# Editing a minibinder against the toxin HigB-2

The target is the toxin HigB-2 from Bacillota: MYEIVLYEDIQGNCPIQTFIDELDNKAQHEKNARVQFKQIMFCVEILKGSGTRTGEPYTKHIKEELWELRPGRNRILFFGWRNNTFVLLHAFQKTTRKTPPSEIQKAEREMQDWLNRVGH

The starting design is a 90-residue minibinder: QLSSDELARFIKGMRSTVENFLRKAKKSGISEEEAAAILDGFSEGMVSLFKDVLKKRFGVDFGQDVIEAFFEMVLEDVYDDDDDDDDDDQ

This is the structural model for those sequences.
């Protein structure tokens, strides 16, 4: 069983929480948003229970320590930390086949920020 | 507690069951909308079974709506012709 932790920047902002809150607000009025919210719940629980062992289509290795969780049309970038913990960095909605380089670069900065402030 | 490997194998089996049905439907010319309607019509027992096994064997307590959202995710994956998430190709 793995622990799931959400990245927070130096100001205390949590990109994952912000994304989830926006989706949850839409879910009150939109079936598609409700389904997306539940798909994220499913995939996060799979990550917690099995790590990356389920493989594609649920998780995909991006580069080095960086991974991508794939709940339906949404993506969550994350990395493994301290043996049994995954840090979820931020989420975005898929608009292209490939993960945009800007999202990867953002996740790399978030990961480095976490490691520098919280520790390896 | 049951290993992460056992849960992963169950999830893979659960997906394969639904995916195999949907791929056969697609090959038979059934549209995504028609396949969704068929899945809604007979999946209730399957959802209940998966929910029960996940809870009793693995301690994972998904609601029925979460399992149904997973089925919809598999449906979308099967019917996505060229919008597939093949990040290593493009």
């Amino acid at each position: 069983m793995y622990e799931i932790v959400l990245y927070e920047d130096i100001q205390g902002n949590c990109p994952i929480q912000t994304f989830i809150d926006e989706l949850d607000n839409k879910a009150q009025h939109e079936k598609n948003a409700r389904v997306q919210f539940k798909q994220i719940m499913f995939c996060v629980e799979i990550l917690k229970g099995s790590g990356t062992r389920t493989g594609e289509p649920y998780t995909k290795h991006i580069k080095e320590e960086l991974w991508e969780l794939r709940p339906g049309r949404n993506r969550i970038l994350f990395f493994g930390w301290r043996n049994n913990t995954f840090v979820l960095l931020h989420a975005f909605q898929k608009t292209t086949r490939k993960t945009p380089p800007s999202e990867i670069q953002k996740a790399e900065r978030e990961m480095q920020d976490w490691l520098n402030r919280v520790g390896h | 507690q049951l290993s992460s490997d056992e849960l992963a194998r169950f999830i893979k089996g659960m997906r394969s069951t639904v995916e195999n049905f949907l791929r056969k439907a697609k090959k038979s010319g059934i549209s995504e909308e028609e396949a969704a309607a068929i899945l809604d019509g007979f999946s209730e027992g399957m959802v209940s079974l998966f929910k029960d096994v996940l809870k009793k064997r693995f301690g994972v307590d998904f609601g029925q709506d979460v399992i149904e959202a997973f089925f919809e995710m598999v449906l979308e994956d099967v019917y996505d012709d060229d919008d597939d998430d093949d990040d290593d190709d493009q």

The site centres on a target helix carrying V35, K38, Q39, F42 and I46, along with loop residues such as R53, T54, P57 and Y58. The binder's first helix lies along the target from G49 to Y58, its third helix covers V35 to C43, and its aspartate-rich tail reaches target R97.

Every structure here is computed rather than measured, as is every verdict on whether an edit helps, hurts or leaves binding alone. Each round edits the parent, the leading design at that point. Edited positions always belong to the binder.

Round 1. Engagement of the target by the E72W/D82E variant is predicted to wane. In the third helix, W72 rests against target V35 as the glutamate did, so its large ring finds no new partner. In the tail, E82 loses the backbone hydrogen bond that D82 made with target R97, and binder V66 slips off target K38. Either edit could be responsible, and neither is kept.

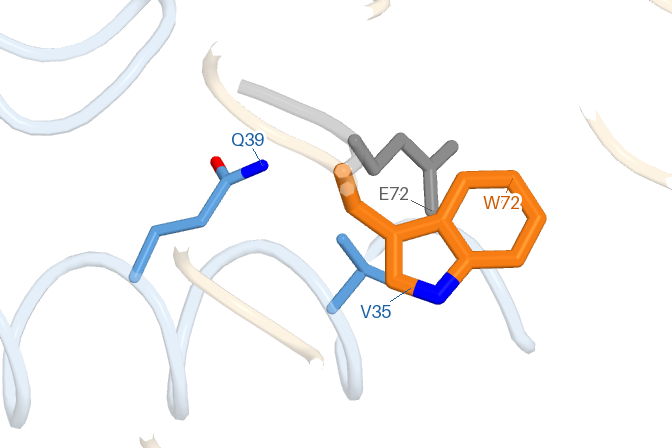
E72W beside target V35 and Q39, with the old side chain in gray, the new one in orange and target residues in blue. Only one of the repeated predictions is pictured each time, with dashes for its possible hydrogen bonds; the description keeps to bonds found in a majority of the models.

Round 2. Were the binder to take on E72I/D86I, the expected result would be an improvement in binding. I72 still meets target V35, and a compact hydrocarbon plausibly suits a valine better than a carboxylate does. Position 86 has no lasting contact before or after, but the tail rearranges: D84 gains a salt bridge to target R70 and D88 meets target K98, while D85 comes close to the like charge of target E56. The credit cannot be divided, and both edits enter the parent.

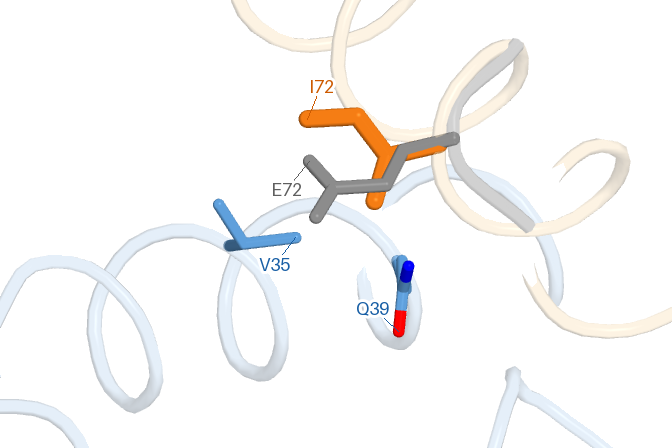
E72I with target V35 and Q39.

Round 3. In the event of A69P/E76I, affinity will probably fall sharply, and the model can no longer place the binder reliably. In the parent, A69 sits against target K38 and makes a backbone hydrogen bond with target Q39, whereas E76 only grazes the target. Proline lacks an amide hydrogen and tends to disrupt helices, making it the likelier culprit within the third helix. The parent stands.

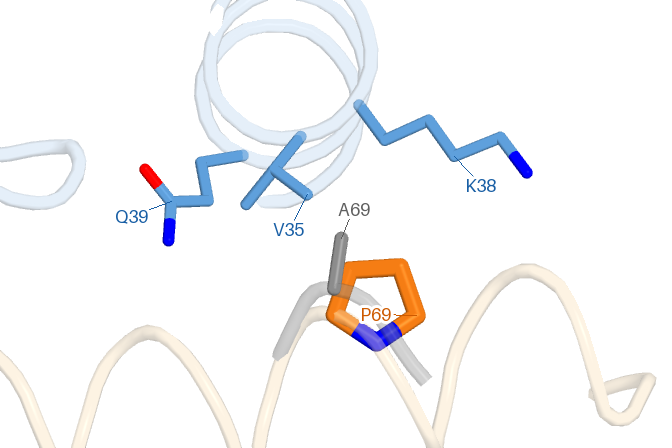
A69P with target V35, K38 and Q39.

Round 4. Modelled engagement by the R15W/F70L variant weakens. W15, in the first helix, touches target P57 and Y58 as the arginine did, and L70, in the third, keeps target F42 and Y58. Binder I11 gains a backbone hydrogen bond with Y58, but M14 and M73 lose F42, and the D84 salt bridge to target R70 disappears. Leucine may fill the space beside the target's aromatic rings less well, though the tryptophan could also be at fault. Both edits are dropped.

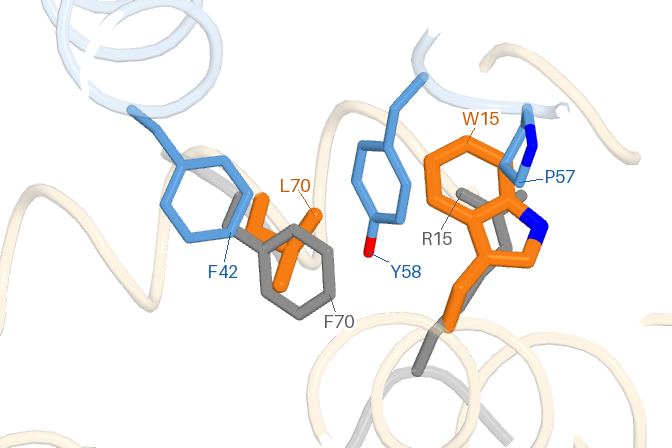
F70L and R15W with target F42, P57 and Y58.

Round 5. Were the binder to adopt K12E/M73N/D84E/D87E, the predicted result would be a large loss of binding, with no dependable pose. The parent's M73 nestles among target Q39, F42, C43, Y58, P71 and G72, a pocket that a short, polar asparagine would probably fill poorly. The variant also reverses the charge of K12 beside target T54 and lengthens D84, which paired with target R70 and K94. D87 had no lasting partner. Nothing carries forward.

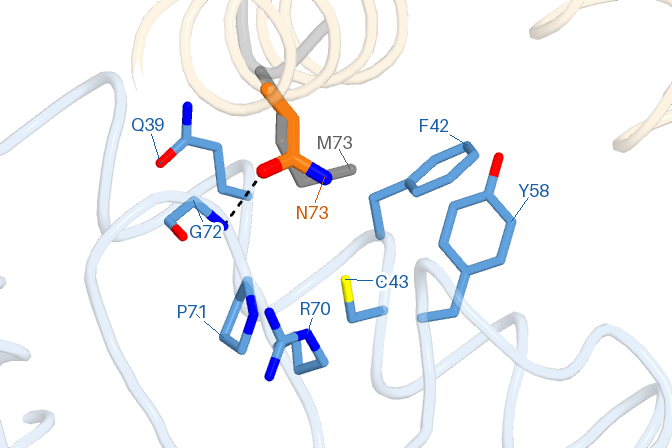
M73N among target Q39, F42, C43, Y58, R70, P71 and G72.

Round 6. With L7T/D65W/F70L/D88Y, affinity will probably drop steeply, and no trustworthy complex emerges. The edits reach across the interface: L7 lay against target G49, D65 formed a salt bridge with target K38, F70 met target F42 and Y58, and D88 touched target K98. Losing hydrophobic bulk in two helices along with a charge pair may simply be too much at once. The parent is retained.

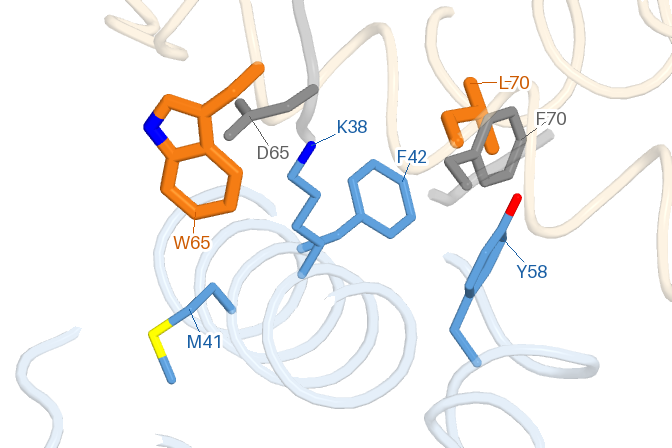
D65W and F70L with target K38, M41, F42 and Y58.

Round 7. Engagement by the F70W variant is predicted to intensify. Tryptophan keeps the contacts with target F42 and Y58 and adds a hydrogen bond to Y58, which phenylalanine's side chain cannot make. The gain comes even though M14 and M73 lose F42 and D84 loses target R70. Those same losses appeared in round 4, so they do not settle an outcome by themselves. This lone edit earns the credit, probably through a broad ring with a polar NH, and joins the parent.

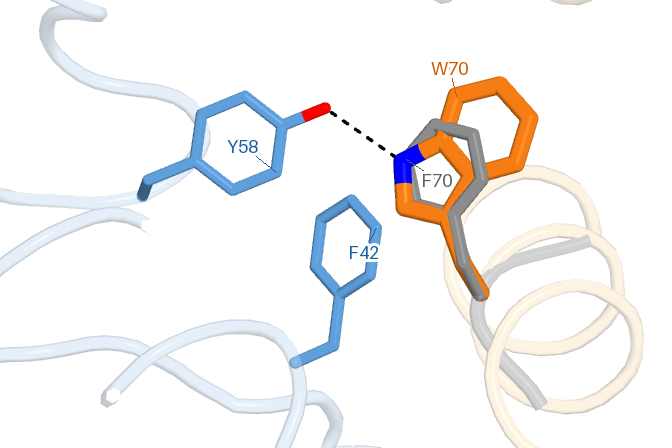
F70W with target F42 and Y58.

Round 8. Were the binder to take on L7A/I11L/I72S/M73K, the computed result would be much weaker binding, in a shifted pose. A7 lets go of target G49, L11 trades target I46, T54 and Y58 for F42, and S72 only brushes target V35 and Q39. K73 keeps much of the methionine's pocket and hydrogen bonds to the backbone of target P57 and R70, but partly burying a charge is usually costly. Binder A8 also leaves target R53 and T54. New polar links, including binder E32 to target R73, apparently cannot make up for the lost hydrophobic fit, and the variant is discarded.

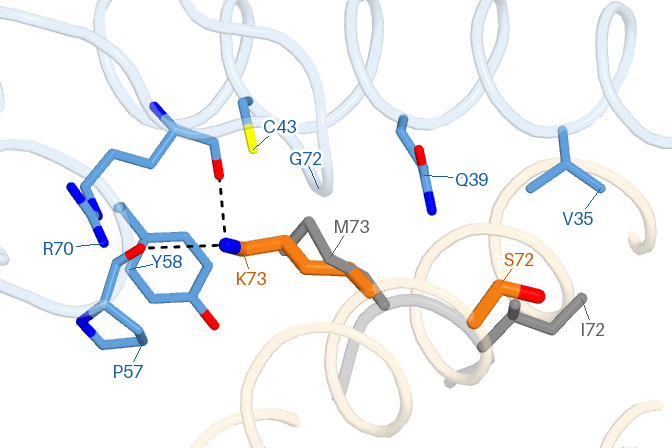
M73K and I72S with target V35, Q39, C43, P57, Y58, R70 and G72.

Round 9. In the event of A8G/R15P/I72M/E76W, affinity will probably plunge, and the binder's placement becomes uncertain. A8 had fitted against target R53 and T54, and R15 against target P57. Glycine and proline at these positions could both unsettle the first helix. The third helix changes too, at I72 beside target V35 and at E76 near target Q39, so the cause remains open. The parent stays.

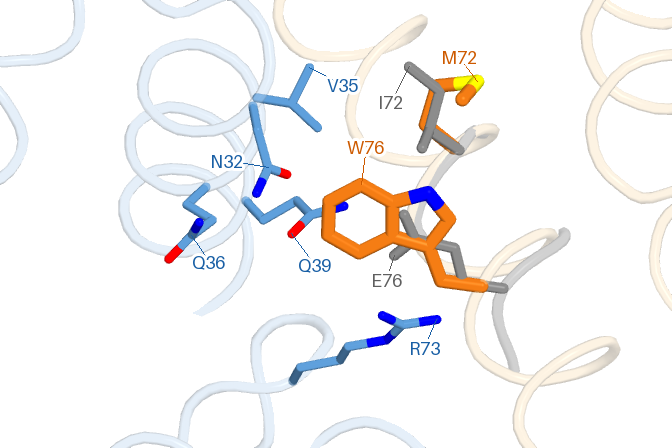
E76W and I72M with target N32, V35, Q36, Q39 and R73.

Round 10. Predicted engagement by the D5E/D65A/D84F/D85Y variant persists essentially unchanged. E5 gives up the salt bridge to target R53, and A65 still touches target K38 without the charge pairing. In the tail, F84 moves from target R97 to K94, while Y85 only skims R97. Neither salt bridge looks indispensable, although the other changes could be compensating. With no gain, the edits are left behind.

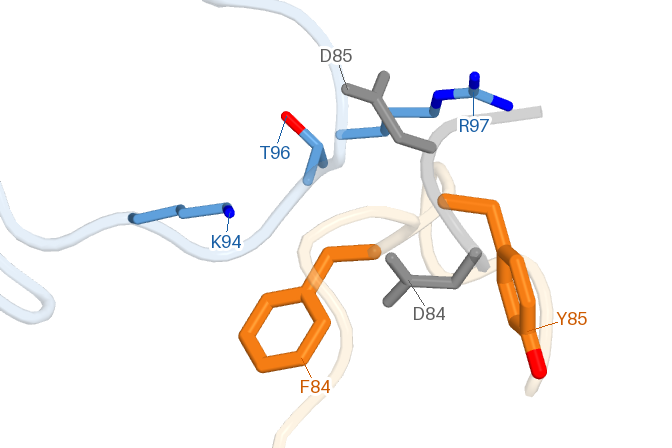
D84F and D85Y with target K94, T96 and R97, the old binder laid onto the new pose.

Round 11. Were the binder to acquire S4P/F50M/F62I/D85N, the predicted result would be stronger binding. P4 exchanges serine's hydrogen bonds to target G49 and S50 for close contact with S50 and R53. It sits at the start of the first helix, where proline is much easier to accommodate than midway along. I62, in the loop before the third helix, keeps target F42 and E45 but releases I46. Binder M50 has no lasting target contact, like the phenylalanine before it, and N85 leaves target R97. Elsewhere, R15 gains target Y58 and V66 gains target M41, hinting at better seating of the helices. All four edits enter the parent, with none singled out.

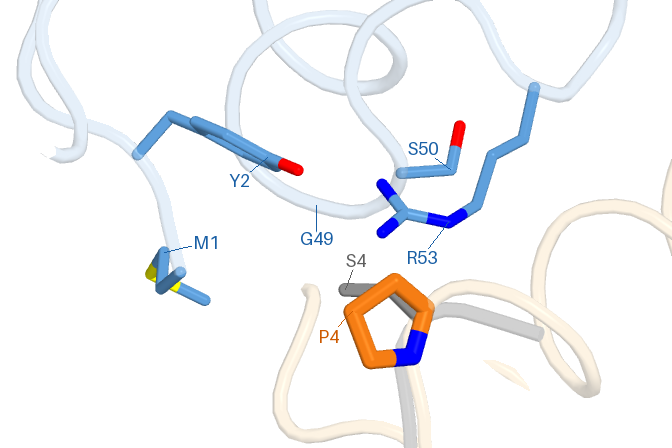
S4P with target M1, Y2, G49, S50 and R53.

Round 12. Given W70Y, affinity will probably decrease. Tyrosine touches target F42 and Y58 and still hydrogen bonds to Y58, so the contacts alone do not explain the loss. Evidently that bond is not the whole story, and the size or geometry of tryptophan's double ring may matter too. W70 stays.

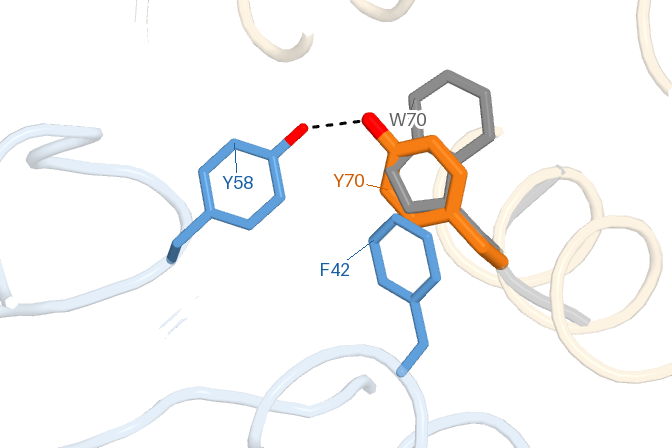
W70Y with target F42 and Y58.

Round 13. Engagement by the K12R/A37K/D65S/I72L variant is expected to wane. R12 keeps the hydrogen bond to the backbone of target R53 but loses T54. S65 replaces the salt bridge to target K38 with a hydrogen bond, L72 still meets target V35, and position 37, in the second helix, remains off the interface. Small concessions may add up, even though W70 gains contact with target Y58. None of the edits is kept.

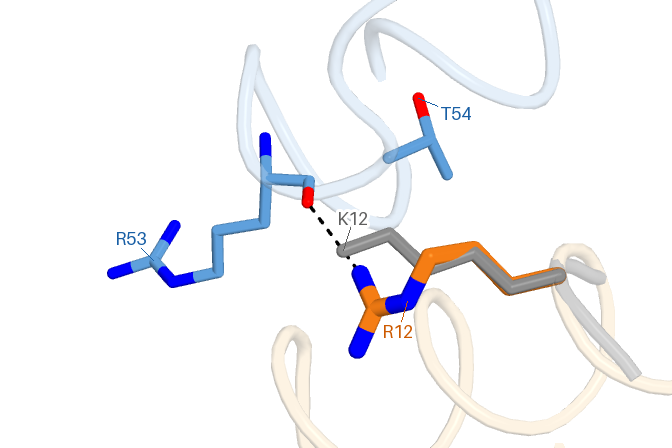
K12R with target R53 and T54.

Round 14. Were the binder to take on P4S/K12W/R15F/D65Y, the predicted result would be a severe loss of binding, with no credible pose. Serine at position 4 was compatible with docking in earlier parents, so suspicion falls more on the three new aromatics. They replace charged residues that met target R53 and T54 (K12), P57 and Y58 (R15), and K38 (D65), and they may crowd those spots. The parent is unchanged.

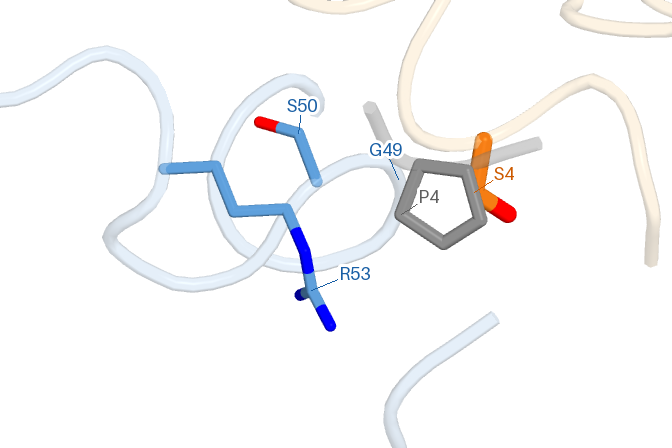
P4S with target G49, S50 and R53, the variant laid onto the earlier design's pose.

Round 15. In the event of D65S/I67L/A69N/D82I, affinity will probably fall a long way, and the complex is again poorly defined. The edits remove the acids that paired with target K38 and R97, and enlarge A69, which sat snugly against target K38 and Q39. I67 had only glancing contact with target F42. Lost charge pairing and crowding are both plausible causes, and the variant is set aside.

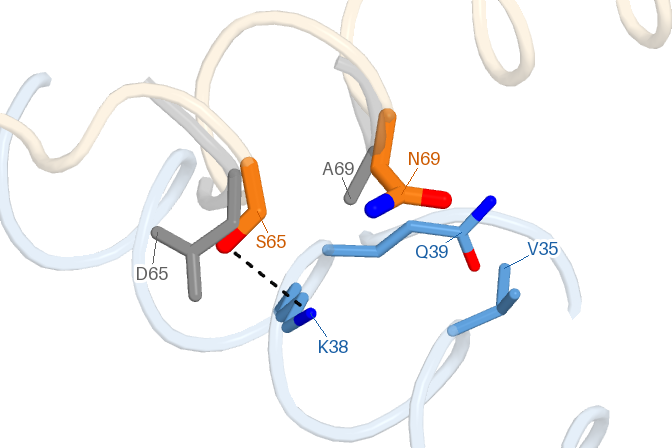
A69N and D65S with target V35, K38 and Q39.

Round 16. Modelled engagement by the S28A/D65S variant collapses, leaving no reliable pose. S28, in the first helix, had no lasting target contact, which points toward the loss of D65's salt bridge to target K38. Yet alanine at 65 was tolerated in round 10, and serine still allowed docking in round 13. The contacts therefore do not fully explain so large a drop, and S28A may contribute through the binder's fold. The parent is kept.

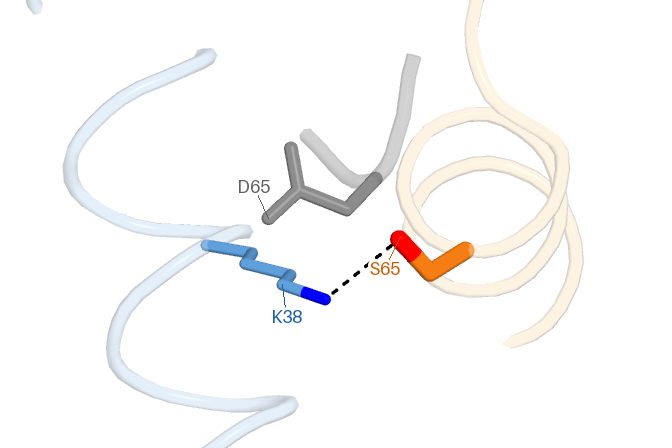
D65S with target K38.

The best design overall comes from round 11 and carries S4P/F50M/F62I/F70W/E72I/D85N/D86I. It is predicted to bind far better than the start, with a confidently modelled interface.

Its sequence is: QLSPDELARFIKGMRSTVENFLRKAKKSGISEEEAAAILDGFSEGMVSLMKDVLKKRFGVDIGQDVIEAWFIMVLEDVYDDDDDNIDDDQ

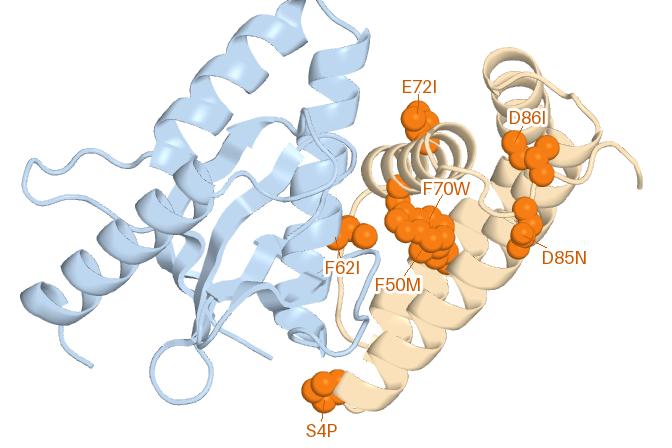
The whole final complex, with the target in pale blue, the binder in pale orange and side chains that differ from the start as orange spheres.

What does HigB-2 want from a binder? The predictions favor a hydrophobic centre built around target F42 and Y58. The firmest lesson is tryptophan at binder position 70, which beats both phenylalanine and tyrosine in single edits. The remaining preferences rest on contacts and grouped edits: methionine at 73 for the pocket by target C43 and P71, isoleucine at 72 against target V35, and I11, I62 and V66 around the central patch. Small alanines suit positions 8 and 69, where the helices approach the target closely, while P4 and L7 cover the region around target S50.

Around that centre, the predictions favor keeping K12 and R15 along the target's R53 to Y58 loop, and aspartates at 5, 65 and 82 facing target R53, K38 and R97, though not every salt bridge appears essential. They argue against proline within the contacting helices, polar or charged replacements for M73, serine at 65, and bulky aromatics in place of the charged residues at 12, 15 and 65.